# Minibinder recognition of a bacterial lipoyl-binding domain

The target was a bacterial lipoyl-binding domain-containing protein, and its sequence may represent a single domain of that protein.

Target sequence: MAHVIVMPRLGQTMEVGEIVEWLKAEGDKVQKGELLMNVQTDKSTLEVESDFTGVLYKILATPEDGEIECFEPIGIIAEPGEVVDVEQVLAEFGKK

The site combined an acidic stretch of the target, a neighboring hydrophobic patch and the C-terminal helix. The starting design was a helical minibinder of 82 residues.

Starting sequence: SARSANRFIMRKLREKIKDPELFRRFAFAAAIVHVRFDDGKIKFDAEKFLREFLELAKEFDEEGKANETLEEIAKEAKKESQ

All structures and binding outcomes described here were predicted computationally, and none was measured. Each candidate was built from and compared with the reference, the best design up to that point.

## Helix 2 and the target's C-terminal helix

The first candidate, E21L/R24P/R25E, was strongly disfavored by the calculation and yielded no reliable bound structure. In the starting design, binder Arg24 and Arg25 hydrogen-bonded to the backbone of target Phe93 and Lys95, respectively, while binder Glu21 only grazed Lys96. Proline can disrupt a helix, and glutamate cannot donate those hydrogen bonds, so either could have contributed.

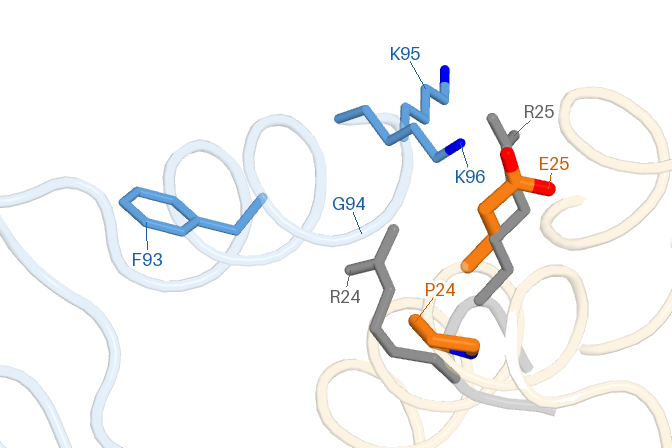
R24P/R25E overlaid on the earlier design's pose near target Phe93, Gly94, Lys95 and Lys96, with old side chains in gray, new ones in orange and target residues in blue. Here and below, any dashes link polar atoms that lie close in one sampled model; the text goes by what most predictions agree on, which may be fewer bonds.

A31V/R36K left predicted binding essentially unchanged. Binder Val31 kept the alanine's contact with target Pro73 and also reached Glu72, although binder Ala27 lost its own contact with that glutamate. Binder Lys36 still lay against target Glu87 but lacked the arginine's salt bridge. The small gains and losses may have balanced, and the starting design remained the reference.

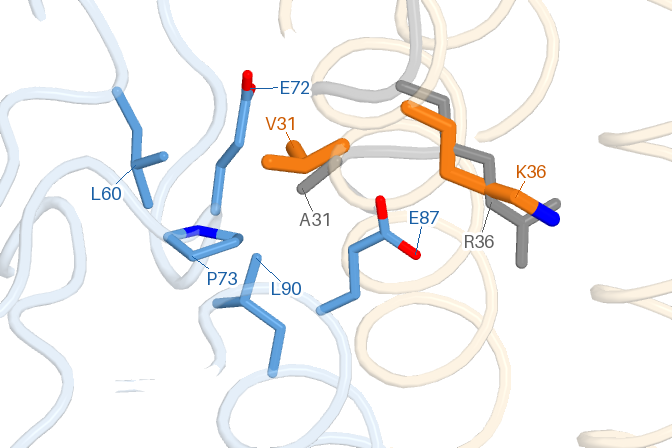
A31V/R36K beside target Glu72, Pro73 and Glu87.

## The acidic stretch and the hydrophobic patch

R7N/R36S ranked lower. From helix 1, binder Arg7 had formed a salt bridge with target Glu72 and a hydrogen bond to the Glu67 backbone, whereas the shorter, neutral Asn7 only brushed Asp65. Binder Ser36 gave up the salt bridge to target Glu87. Because the preceding candidate had lost that bridge with no net penalty, position 7 was the likelier cause.

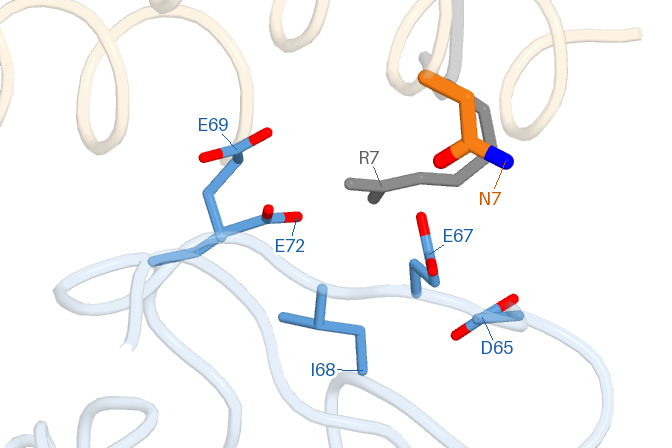
R7N near target Asp65, Glu67 and Glu72.

The calculation favored F28Y/D38A, which became the reference. Binder Tyr28, in helix 2, occupied the same patch as the phenylalanine, against target Val4, Pro73, Leu90, Phe93 and Gly94, but no longer contacted Val6. Binder position 38 had no persistent target contact as either residue. Removing its negative charge may have suited an acidic target, but the contacts did not explain the gain.

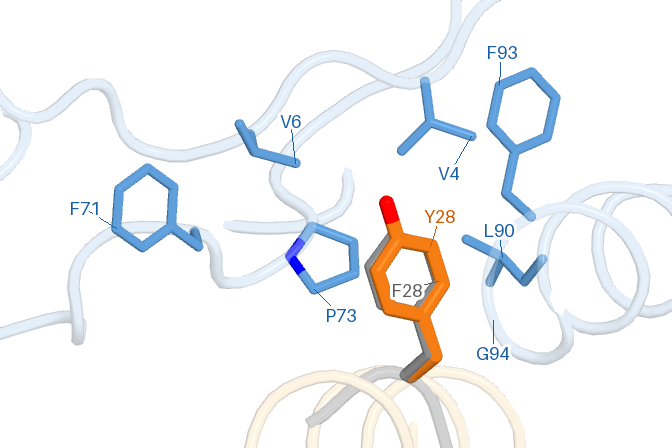
F28Y among target Val4, Val6, Pro73, Leu90 and Phe93.

## Charged residues around the interface

Predicted affinity was lower for R3E/K41A. Binder Arg3 had formed salt bridges with target Glu64 and Asp65, and Glu3 instead placed a negative charge close to Glu64. In a binder loop, Ala41 lost the lysine's salt bridge to target Glu87. Exchanging attraction for repulsion at position 3 was a plausible cause, although that mutation was not tested alone.

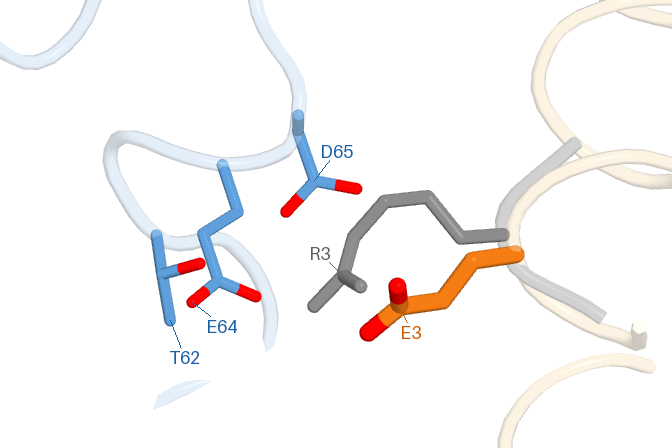
R3E next to target Glu64 and Asp65.

R25D/I32K/V35A ranked far lower, and the model could not place it on the target with confidence. In the reference, binder Ile32 rested against target Glu87, Leu90 and Ala91, and binder Val35 against Val86. The mutations put a charge into this largely nonpolar contact, shortened its neighbor and removed the arginine that bonded to the target Lys95 backbone. Their separate effects could not be resolved.

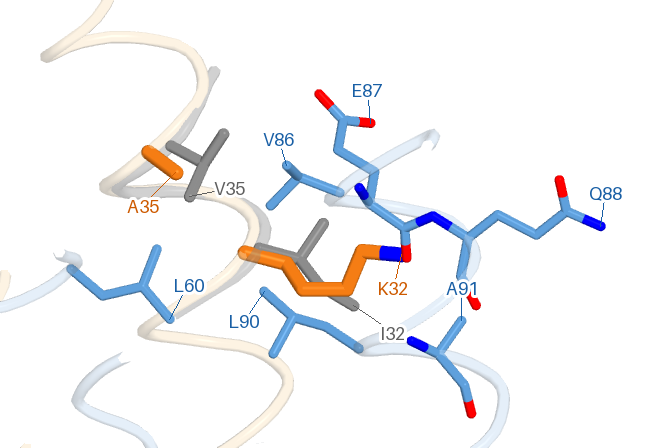
I32K/V35A overlaid on the earlier design's pose near target Val86, Glu87, Leu90 and Ala91.

With R25K/K41E, predicted binding stayed about level and the reference was retained. Binder Lys25 lost the backbone hydrogen bond and only skimmed target Gly94, Lys95 and Lys96. Binder Glu41 lost the salt bridge to target Glu87. Neither interaction therefore appeared essential, which pointed to R3E as the main liability in R3E/K41A.

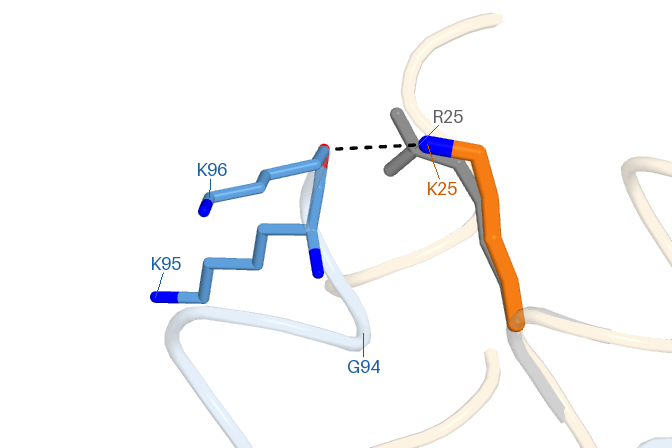
R25K alongside target Gly94, Lys95 and Lys96.

R3H/R7N/R24E was disfavored. Binder His3 and Asn7 each hydrogen-bonded to target Asp65, but the arginines' salt bridges to Glu64, Asp65 and Glu72 were gone. Binder Glu24 contacted target Phe71 instead of bonding to the backbone of Phe93, Gly94 and Lys96. New interactions elsewhere, including a salt bridge from binder Arg11 to target Glu67, apparently did not compensate.

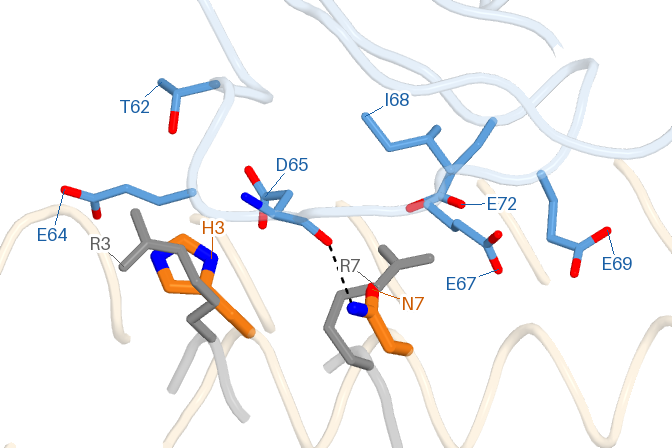
R3H/R7N facing target Glu64, Asp65, Glu67 and Glu72.

## Contacts with target Glu72 and Lys95

N6R/R36M improved predicted binding and was adopted as the reference. Binder Asn6 had only just reached target Glu72, whereas Arg6 formed a salt bridge with it and hydrogen-bonded to the backbone of Leu60 and Pro73. Binder Arg7 also gained a salt bridge to target Asp65, while binder Met36 gave up the one to Glu87. The long, positive side chain at position 6, able to engage both a carboxylate and backbone carbonyls, probably supplied the gain.

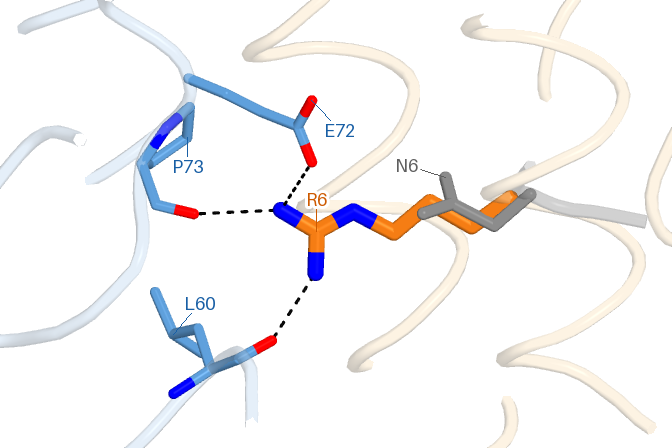
N6R with target Leu60, Glu72 and Pro73.

Predicted affinity fell sharply for R7E/E59D/F60A. Binder Glu7 lost the arginine's bonds to target Asp65, Glu67 and Glu72. In helix 3, binder Asp59 no longer made the glutamate's salt bridge to target Lys95, and binder Ala60 lost the phenylalanine's contacts with Ala91, Gly94 and Lys95. Both sides of the interface were thus affected, so no single mutation could be blamed.

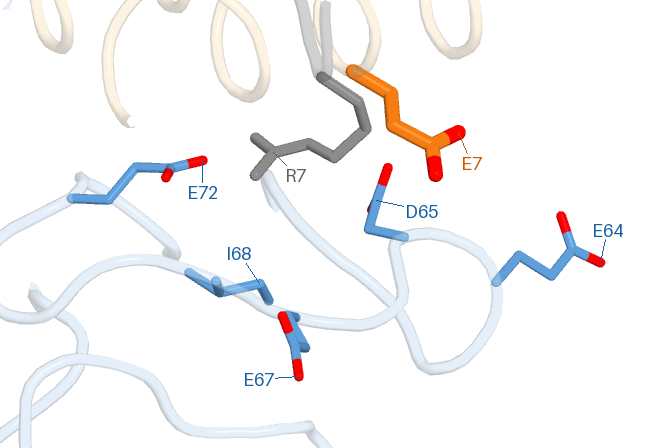
R7E near target Asp65, Glu67 and Glu72.

R7Q/F60G likewise ranked far below the reference. Binder Gln7 contacted target Asp65 and hydrogen-bonded to its backbone but could form no salt bridge. Binder Gly60 offered no side chain to the target's C-terminal helix and may also have destabilized helix 3. The large drop suggested that charge reversal at position 7 was not needed for a severe penalty.

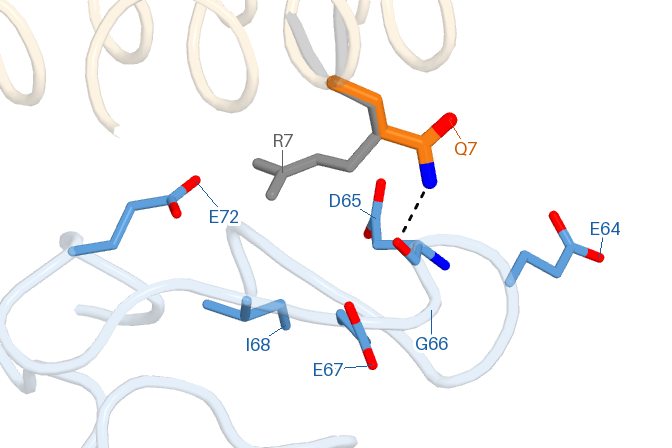
R7Q near target Asp65, Glu67 and Glu72.

The calculation strongly disfavored R14L/A27L/F60Y. Binder Leu14 stayed against target Glu69 but lost the arginine's salt bridges to Glu15 and Glu69. Binder Leu27 only grazed target Phe71, whereas the alanine had fitted against Glu72, and binder Met10 lost contact with Glu69 and Glu72. Binder Tyr60 reached target Lys95 but no longer Ala91 or Gly94. The added bulk may have kept the surfaces from meeting closely.

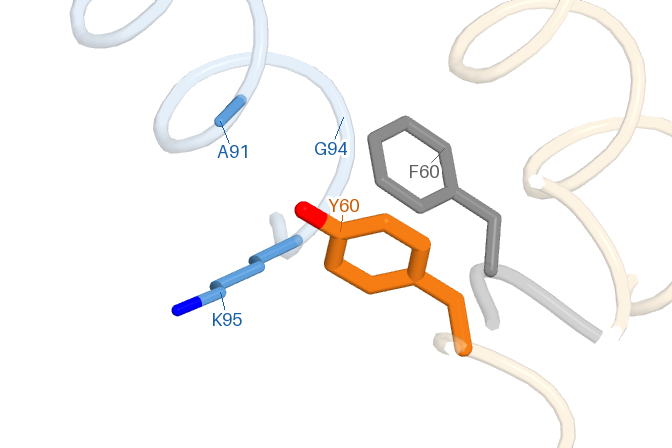
F60Y beside target Ala91, Gly94 and Lys95.

## The flanks and center of the interface

R3W/E21I reduced predicted binding. Binder Trp3 lay against target Leu60, Ala61 and Asp65 but forfeited the salt bridges to Glu64 and Asp65. Binder Ile21 lost only a marginal contact with target Lys96. As with glutamate and histidine at position 3, the result suggested that this acidic spot preferred a positive charge.

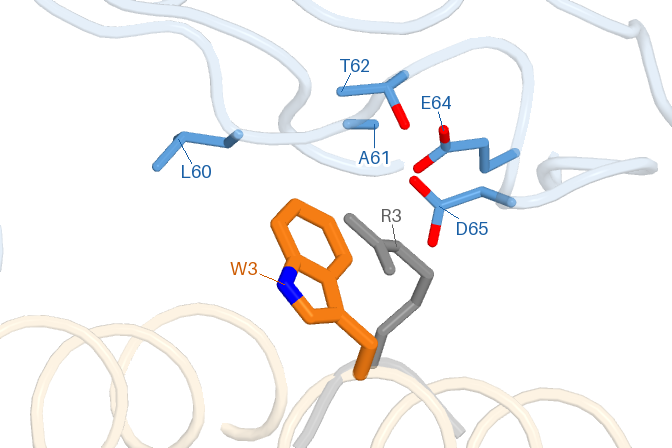
R3W with target Leu60, Ala61, Glu64 and Asp65.

M36R/D45T ranked about the same as the reference and was not carried forward. Binder Arg36 restored the salt bridge to target Glu87, while binder loop position 45 stayed out of contact. The bridge again seemed to matter little, supporting N6R as the source of the earlier improvement.

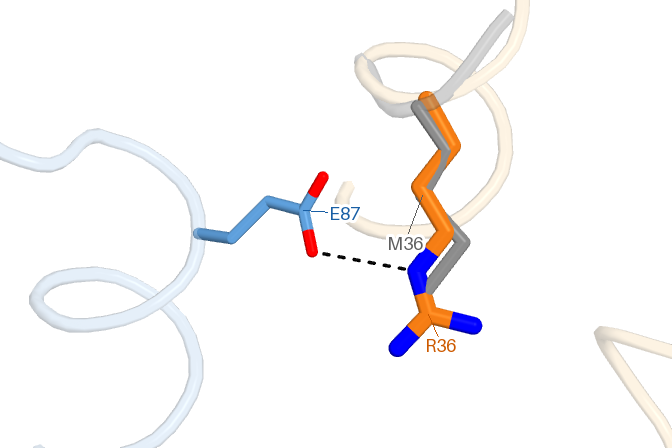
M36R next to target Glu87.

Predicted affinity was lower with R14T/A27R/I32T. Binder Thr14 exchanged the salt bridges to target Glu15 and Glu69 for a hydrogen bond to Glu69. Binder Arg27 contacted target Phe71 and Glu72 without forming a salt bridge. Binder Thr32 hydrogen-bonded to the target Ala91 backbone but lost the isoleucine's contact with Leu90. The new hydrogen bonds were probably poor substitutes for the lost charge pairing and hydrophobic contact.

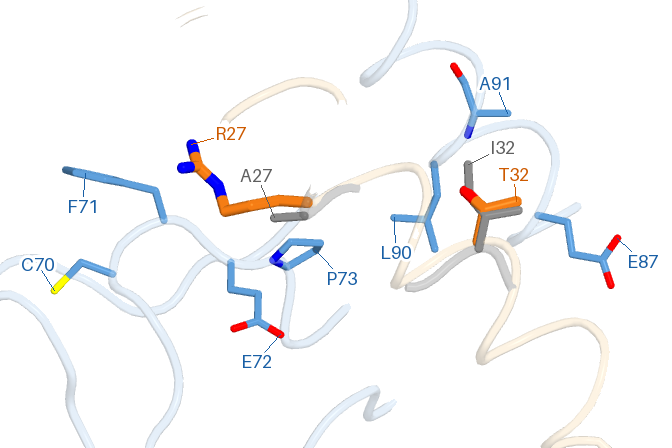
A27R/I32T near target Phe71, Glu72, Glu87, Leu90 and Ala91.

## The binder scaffold and the Glu72 region

A5L/H34Y/K78L was favored by the calculation and became the reference. Binder positions 5 and 78, in helices 1 and 4, had no persistent target contact before or after mutation. Binder Tyr34, like the histidine, only brushed target Leu60. The contacts offered no explanation, although the more hydrophobic side chains might have stabilized the binder's own fold.

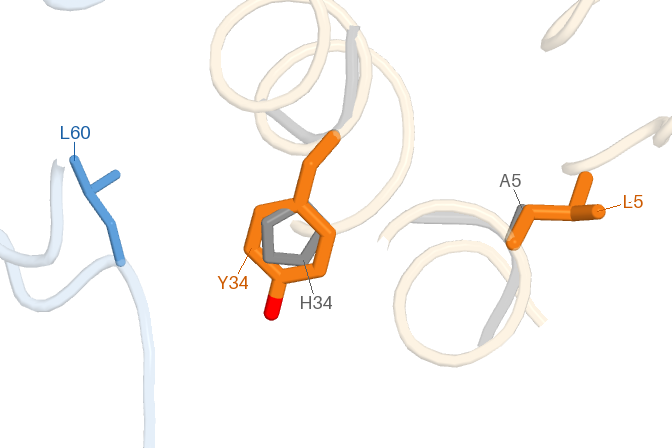
A5L/H34Y shown with target Leu60.

M10R/R24K greatly reduced predicted binding. Binder Met10 had rested against target Glu69 and Glu72. Arg10 formed salt bridges with Asp65 and Glu72, but binder Arg7 lost its own bridges to those residues and its bond to the Glu67 backbone, suggesting that the two arginines competed. Binder Lys24 kept the backbone hydrogen bond to target Lys96 but not those to Phe93 and Gly94, which may have required the broader guanidinium group.

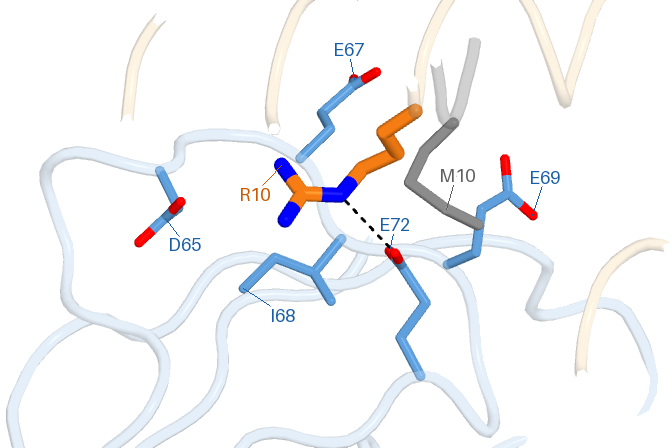
M10R among target Asp65, Ile68, Glu69 and Glu72.

R6Y/A27R ranked far lower. Binder Tyr6 hydrogen-bonded to target Glu72 but lost the salt bridge and the backbone bonds to Leu60 and Pro73. Binder Arg27 bonded to the target Cys70 backbone in place of the alanine's contact with Glu72. Binder Arg3 and Arg7 also lost interactions with target Glu64 and Glu67, respectively, so the mutations may have unsettled helix 1 more broadly.

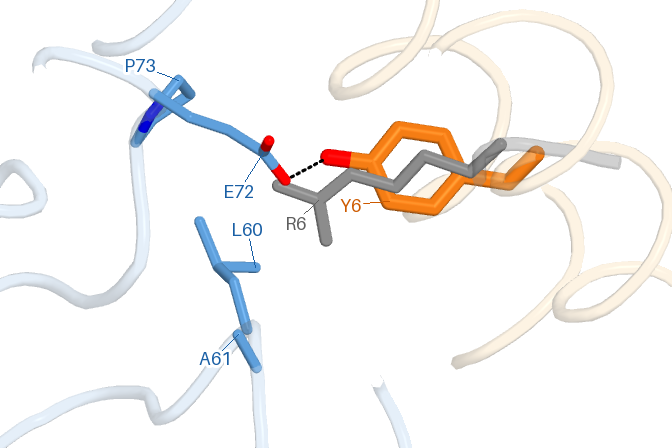
R6Y with target Leu60, Glu72 and Pro73.

## What the predictions favor at this site

The best design overall was the A5L/H34Y/K78L candidate, which also carried F28Y/D38A and N6R/R36M. It ranked far higher than the starting design, and its interface was predicted with confidence.

Final sequence: SARSLRRFIMRKLREKIKDPELFRRFAYAAAIVYVMFADGKIKFDAEKFLREFLELAKEFDEEGKANETLEEIAKEALKESQ

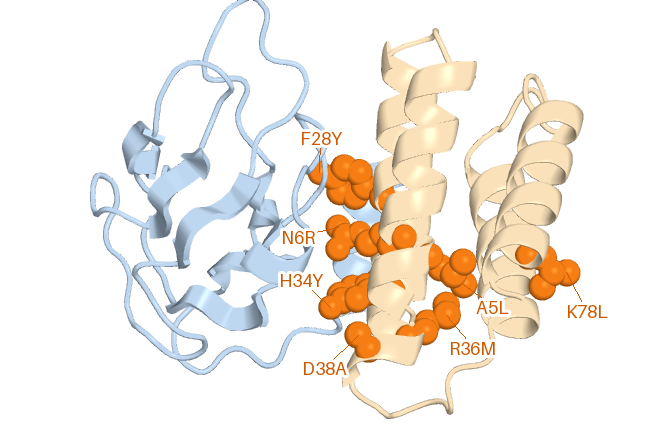
The final complex, with the target in pale blue, the binder in pale orange and side chains that differ from the start as orange spheres.

Although most mutations were assessed in combination, the predictions consistently favored arginines at binder positions 3, 6, 7 and 14, facing target Glu15, Glu64, Asp65, Glu69 and Glu72. Placement mattered as well as charge: candidates adding arginine at position 10 or 27 ranked lower, and methionine and alanine were retained there.

Against the target's hydrophobic patch and C-terminal helix, the favored binder residues were an aromatic ring at position 28, isoleucine at 32, valine at 35 and phenylalanine at 60. Arginine at binder position 24 supplied backbone hydrogen bonds, and position 25 accepted arginine or lysine. Salt bridges from binder positions 36 and 41 to target Glu87 appeared dispensable.

The predictions argued against acidic residues at binder positions 3, 7, 24 and 25, proline at 24, bulky side chains at 27, polar ones at 32, and replacement of the phenylalanine at 60.